Designing a minibinder against a bacterial deaminase

The target is a bacterial 2-iminobutanoate/2-iminopropanoate deaminase. Its site is a mostly helical surface bordered by loops, with nonpolar side chains lying among charged ones.

Target sequence: MSAAAHLAPPALRRVVTDGAPTPRGHYSQAIVVAGMVHVCGLLPVDPESGRIVGADGAAQIARVLRSLDAVLRAAGSEAGRVVSLQVFLCDSALWPVVNQACADYFGEHRPARTVVPISPLRDGALIELNAIALA

Starting minibinder, 71 residues: MKETEYGFVIPDDKEELKEFLKKAKDGEYLVRIKGKPYWTFYKKEGDKITVYDKKSNRKVVSLKEVLESEE

The two are predicted to dock like this:
Amino acid sequence: MSAAAHLAPPALRRVVTDGAPTPRGHYSQAIVVAGMVHVCGLLPVDPESGRIVGADGAAQIARVLRSLDAVLRAAGSEAGRVVSLQVFLCDSALWPVVNQACADYFGEHRPARTVVPISPLRDGALIELNAIALA
Amino acid sequence: MKETEYGFVIPDDKEELKEFLKKAKDGEYLVRIKGKPYWTFYKKEGDKITVYDKKSNRKVVSLKEVLESEE
């Protein structure tokens, strides 16, 4: 174990893509570091309008997964390299809809997953999701 | 070809993808050709197609250009 390796931390790379919502605060869509992609919390936001879209949970999870895929792609990653997934639901009745959407998106791949019930999100958003993936 | 209720489309090959895009409603789609490990993004707005390839390069092309492409 070299002292030089200990003193030279890995570089951080910001991921930027117009295929996912522009951050509305002091954060990045994702950070790539040490071979891992750390994806921000994704809301069902239309990247072009900046508004929450989707009349129901199915539409909202689809929008969120499209944004996740865009961020993964921009990071040099893909769905099959997702290690962990955290899903935040304002309504636990959405669990089956979210579960099926994940099954369809990830296919044979089964990332570690936690689903957390939360208080209402802004502007009618029902779902928020973040992820960690291999770069 | 399989299309899920969430707008995820899995055509068997590029010809099936072209047939899907010809008939598809305007909207956003994640497309994964069967056997590929990644999704690509297509947005259809009439004749206008926005594509993000696997390297996240954005292209705006016509439907005709997509239907006539070979690879």

Each design mutates the running best, initially the starting minibinder, and is compared with it. All structures and outcomes here are a model's predictions, not laboratory measurements.

1. What do F8L and L30V do on the binder's strands? Prediction: computed binding goes down sharply. Binder Phe8 rests against target Leu65, Asp104 and Tyr105, and binder Leu30 against target Arg66, Asp69 and Tyr105. With both shortened, the binder cannot be placed reliably, perhaps because packing around Tyr105 loosens.

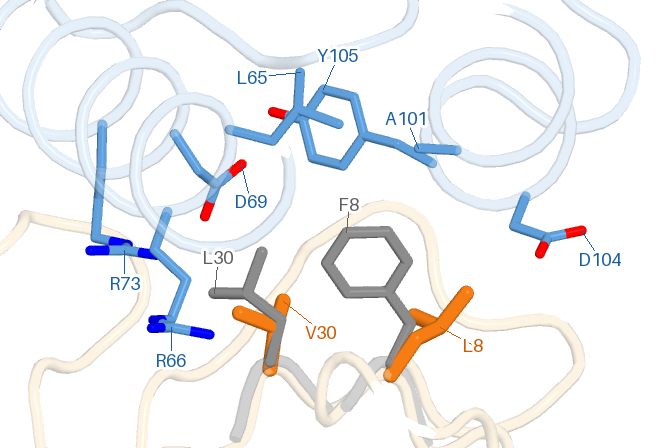
F8L and L30V near target Leu65, Arg66 and Tyr105, with old side chains gray, new ones orange and target residues blue. Only one of the repeated predictions is pictured each time, with dashes for its possible hydrogen bonds; some don't hold up in repeat predictions, and the text doesn't count them.

2. How do T4G and Y52S fare? Prediction: they are expected to reduce affinity greatly. Binder Thr4 touches target Asp104, while binder Tyr52 hydrogen-bonds to target Asp18 and lies against Gly19 and Arg73. Both mutations remove contact surface, and no dependable complex emerges.

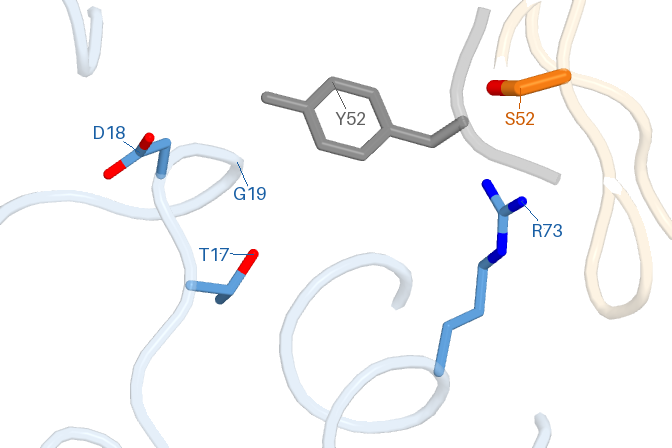
Y52S beside target Asp18, Gly19 and Arg73.

3. What follows from Y6F in a binder loop? Prediction: predicted affinity rises sharply, and this becomes the running best. Binder Tyr6 sits among target Ala58, Ile61, Ala62, Gln100, Ala101 and Asp104, hydrogen-bonding to the Val97 backbone. Phenylalanine keeps those neighbors and trades the bond for packing on Val97. This largely nonpolar pocket seems to prefer a ring without a hydroxyl.

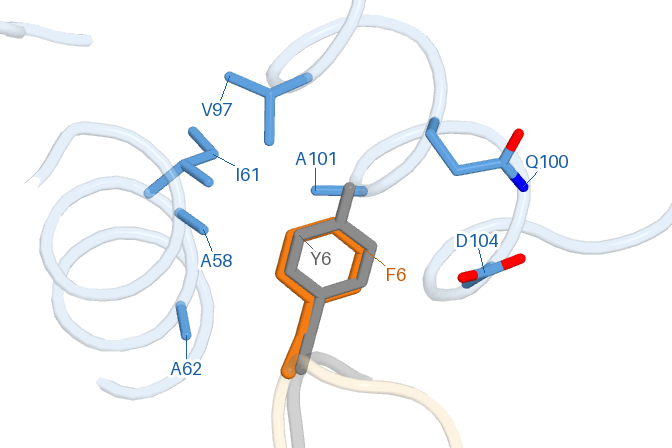
Y6F among target Ile61, Val97 and Ala101.

4. What about E5L with L30W? Prediction: the pair is computed to be strongly unfavorable. Binder Glu5 only grazes target Ala58, whereas binder Leu30 fits against target Arg66, Asp69 and Tyr105. The new binding mode is uncertain. Tryptophan may be too bulky, though its effect is not isolated.

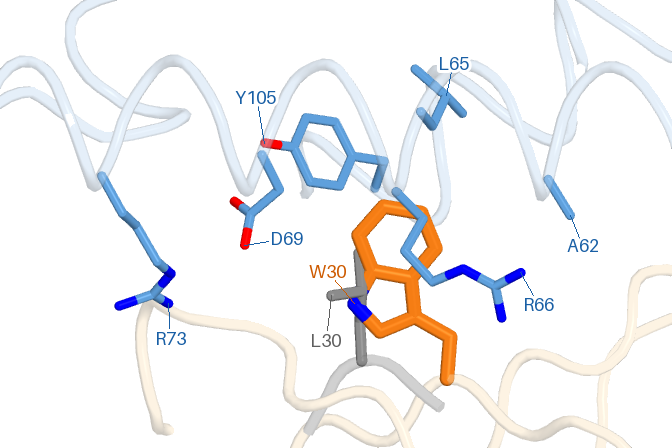
L30W near target Arg66, Asp69 and Tyr105.

5. How do F6Y and S56T compare? Prediction: computed binding goes down steeply. The hydroxyl returns to binder position 6, and a branched residue replaces binder Ser56, which meets target Arg73 and Ala74. No reliable placement results. Since the starting design docks with Tyr6, threonine probably contributes.

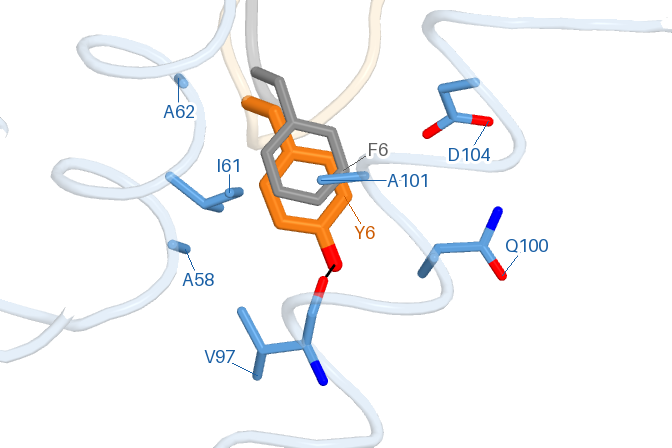
F6Y among target Ala58, Ile61 and Val97.

6. What does N57K do on the binder's sixth strand? Prediction: predicted affinity falls. Neither asparagine nor lysine makes a steady target contact here. Elsewhere, binder Tyr52 loses its packing on target Arg73, so the effect may be indirect.

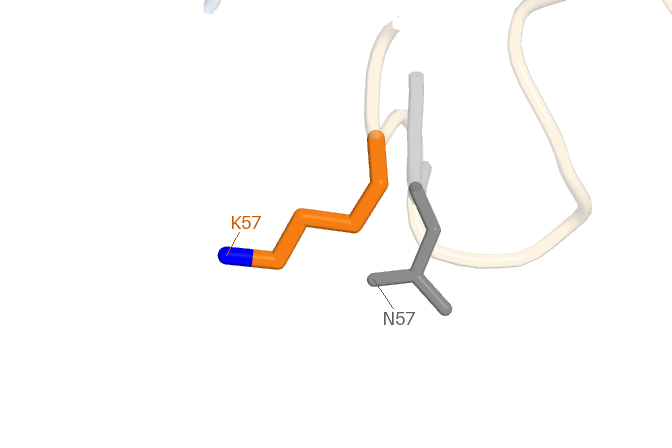
N57K, with no target residue close enough to be drawn.

7. Does D53E, which keeps the charge, matter? Prediction: it is expected to reduce affinity greatly. The backbone of binder Asp53 hydrogen-bonds to target Arg73, which glutamate merely brushes. Binder Tyr52 and Ser56 also lose their packing on Arg73, suggesting that the longer side chain unsettles these strands.

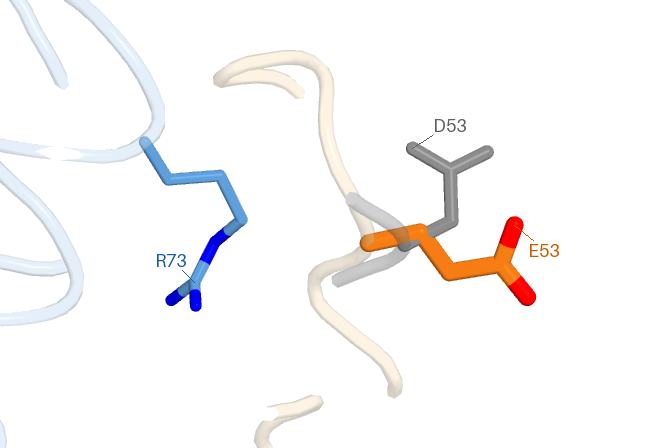
D53E beside target Arg73.

8. What comes of F6S and W39F, both in loops? Prediction: predicted affinity falls a long way. Binder Phe6 fills the nonpolar pocket, while binder Trp39 leans on target Asp69 and Tyr105 and hydrogen-bonds to the latter's backbone. The model finds no convincing complex, plausibly because one ring and the indole's donor are both gone.

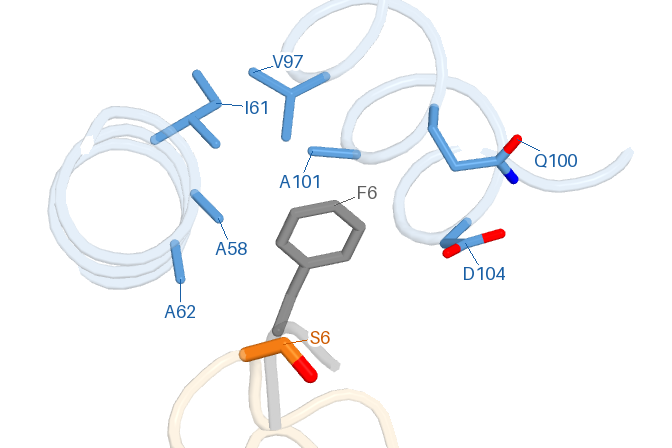
F6S overlaid near target Ile61, Val97 and Ala101.

9. And W39F with Y52W? Prediction: this is computed to be highly unfavorable. Phenylalanine lacks the indole NH of binder Trp39, and tryptophan adds bulk where binder Tyr52 meets target Asp18, Gly19 and Arg73. Docking becomes uncertain, so aromatic character alone appears insufficient at one or both positions.

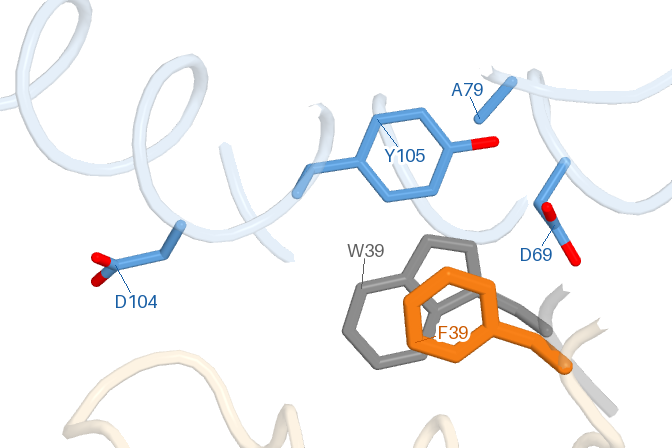
W39F near target Asp69 and Tyr105.

10. What does F41K do on the fourth strand? Prediction: computed binding goes down sharply. Binder Phe41 lies against target Arg66, but lysine only skims Arg73. Binder Glu28 loses its salt bridge to target Arg63, although new hydrogen bonds form elsewhere. A positive charge probably suits this arginine-rich patch poorly.

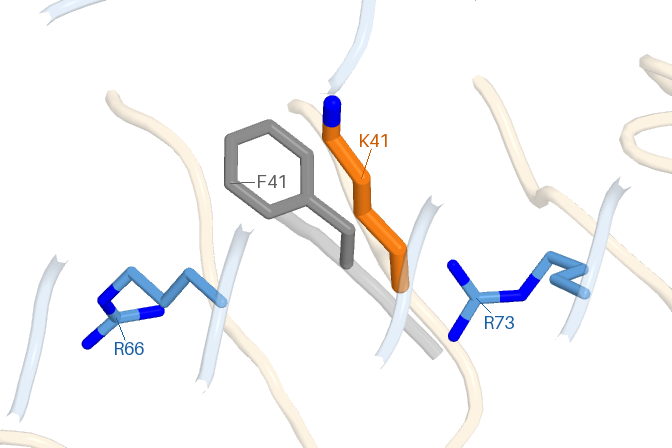
F41K near target Arg66 and Arg73.

11. How do the loop mutations Y38Q and K54R fare? Prediction: they are expected to reduce affinity. Binder Tyr38 hardly reaches target Glu78, whereas glutamine packs against it and forms a hydrogen bond. Binder position 54 just grazes target Arg73 either way. These contacts do not explain the decline.

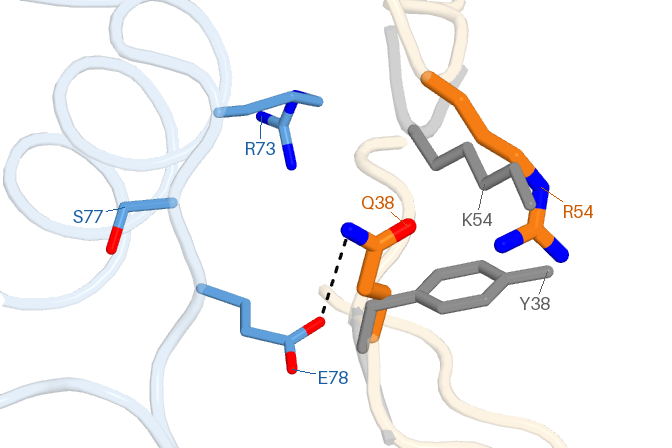
Y38Q and K54R near target Arg73, Ser77 and Glu78.

12. What happens with F6L and F8Y? Prediction: predicted affinity falls steeply. Binder position 6 gives up its ring beside target Ile61, and position 8 gains a hydroxyl near target Leu65. No trustworthy arrangement remains; an underfilled pocket, a buried polar group or both could be responsible.

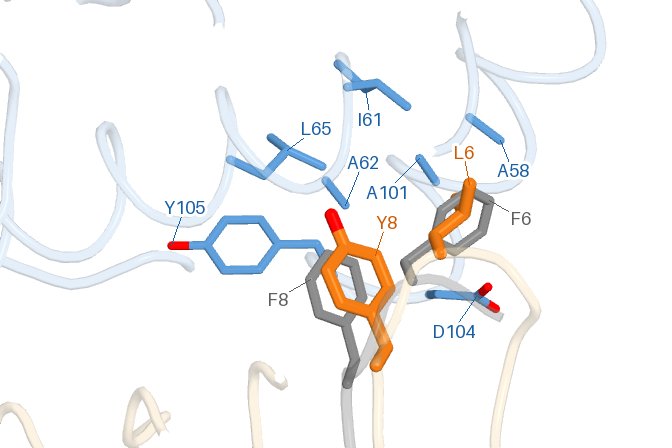
F6L and F8Y near target Ile61, Leu65 and Tyr105.

13. What about F8W alone? Prediction: it is computed to be strongly unfavorable. Tryptophan keeps the partners of binder Phe8 and adds target Ala62 and Ala101. Hydrogen bonds appear elsewhere, but binder Phe6 loses target Asp104 and binder Glu28 loses its bridge to target Arg63. The larger ring may shift the binder.

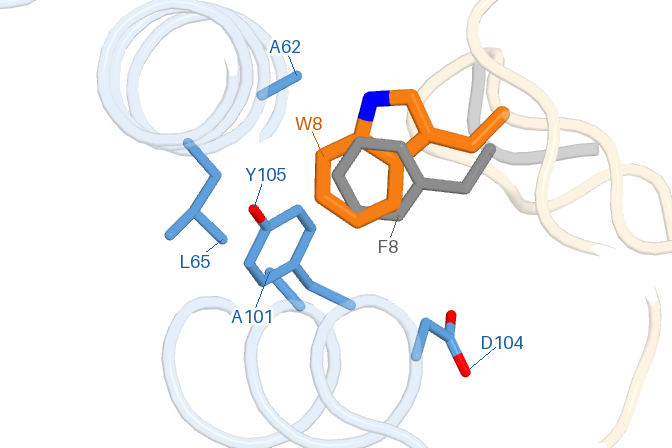
F8W among target Ala62, Leu65, Ala101 and Tyr105.

14. What does L30Y do on the third strand? Prediction: computed binding goes far down. Binder Leu30 nestles against target Arg66, Asp69 and Tyr105, but with tyrosine the binder has no clear placement. As with tryptophan in design 4, a large ring may not fit.

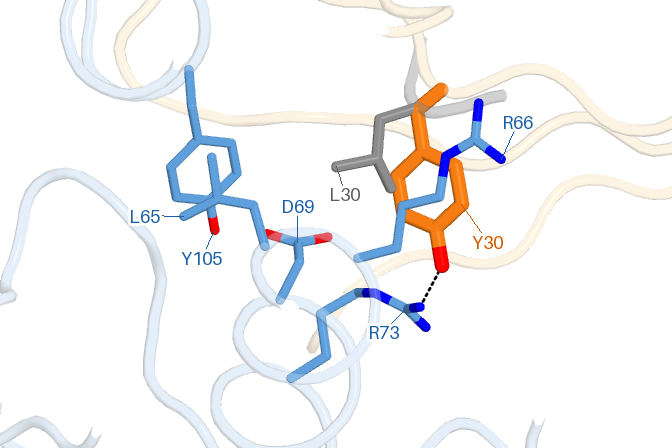
L30Y near target Arg66, Asp69 and Tyr105.

15. How does F6Y fare with D53T? Prediction: the pair is expected to reduce affinity greatly. It restores the pocket hydroxyl and replaces binder Asp53, whose backbone bonds to target Arg73, leaving the complex unresolved. Only D53T separates this from the starting design, so it likely adds to the cost.

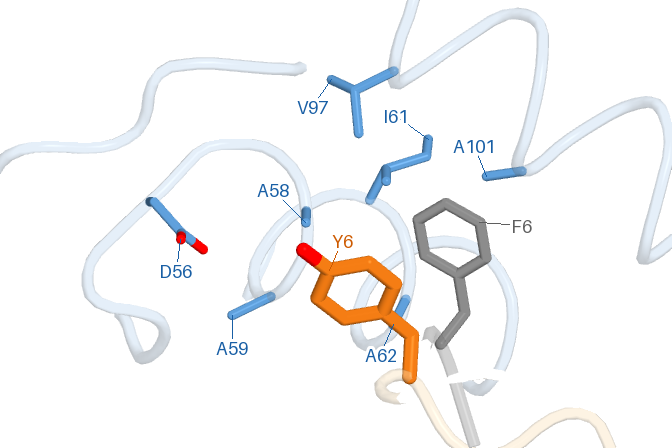
F6Y overlaid near target Ala58, Ile61 and Val97.

16. What follows from L30E? Prediction: predicted affinity falls sharply. An acid replaces the nonpolar binder Leu30, and the model settles on no reliable complex. Although target Arg66 is nearby, burying a negative charge beside target Asp69 is probably costly.

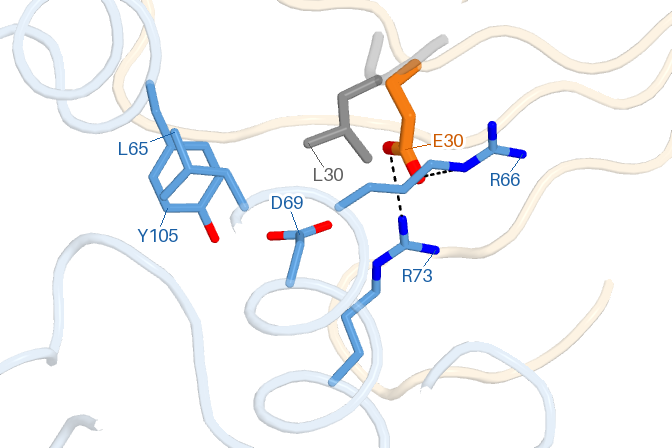
L30E near target Arg66, Asp69 and Arg73.

17. What do L21I and N57K do together? Prediction: they are expected to enhance affinity, and this becomes the running best. Binder position 21, in a helix, has no steady target contact before or after, while Lys57 now brushes target Asp18. Binder Ser56 leaves target Arg73 and Ala74 for Thr17, and binder Tyr52 also leaves Arg73. The backbones of binder Ser56 and Arg58 gain hydrogen bonds to target Asp18. Since N57K alone is computed to be unfavorable, L21I may help reposition this strand indirectly.

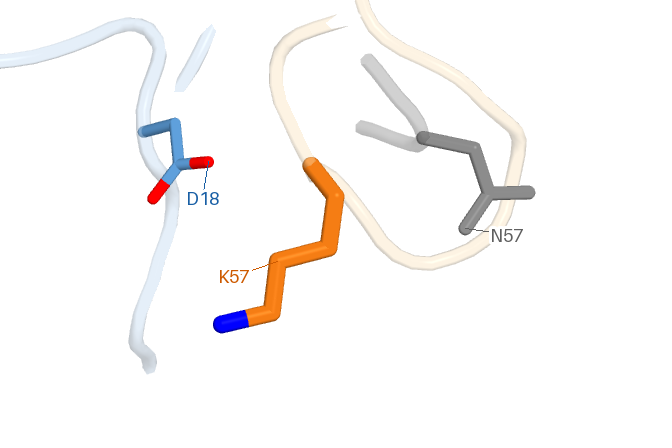
N57K beside target Asp18, with the two binders superimposed.

18. What does R32L do on the third strand? Prediction: computed binding goes down steeply. Binder Arg32 lightly touches target Tyr105; leucine has no lasting contact. Binder Ser56 and Arg58 lose their backbone bonds to target Asp18, and new bonds to target Thr17, Ala70 and Arg73 apparently do not compensate.

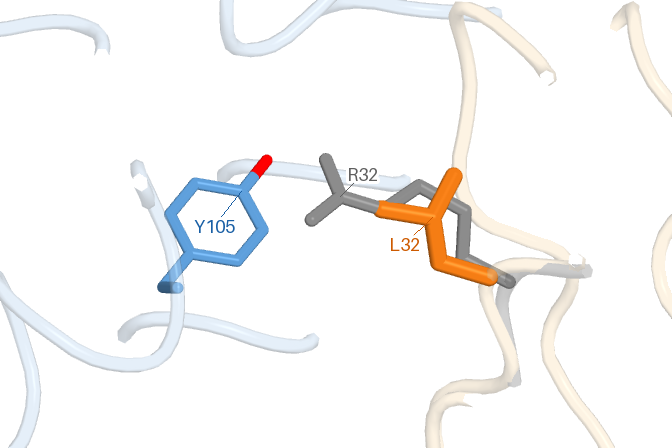
R32L near target Tyr105.

The overall best is design 17, carrying Y6F, L21I and N57K, with a confidently modelled interface and predicted affinity far above the start.

Final sequence: MKETEFGFVIPDDKEELKEFIKKAKDGEYLVRIKGKPYWTFYKKEGDKITVYDKKSKRKVVSLKEVLESEE

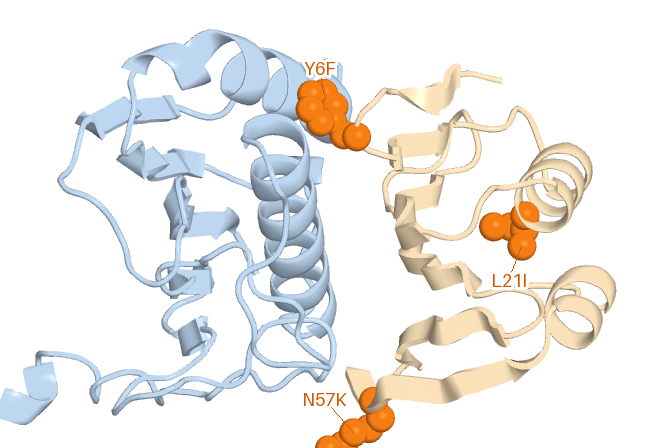
The final complex, with the target pale blue, the binder pale orange and the Y6F, L21I and N57K side chains as orange spheres.

The predictions favor a closely fitted nonpolar core on the binder: Phe6 in the pocket by target Ile61 and Val97, Phe8 against target Leu65 and Tyr105, and Leu30 beside target Arg66 and Tyr105. Around it, they favor keeping binder Phe41 on target Arg66, along with binder Arg32 and Asp53. Binder Trp39 and Tyr52 supply further aromatic packing, though neither is tested alone. At the rim, the best model has salt bridges from binder Glu28 to target Arg63 and Arg66 and from binder Lys43 to target Glu48, plus backbone hydrogen bonds from the sixth strand to target Asp18.

The predictions disfavor a hydroxyl at binder position 6, tryptophan at 8, a large ring or an acid at 30, and lysine at 41. On this surface, computed binding seems to reward fit more than added contacts.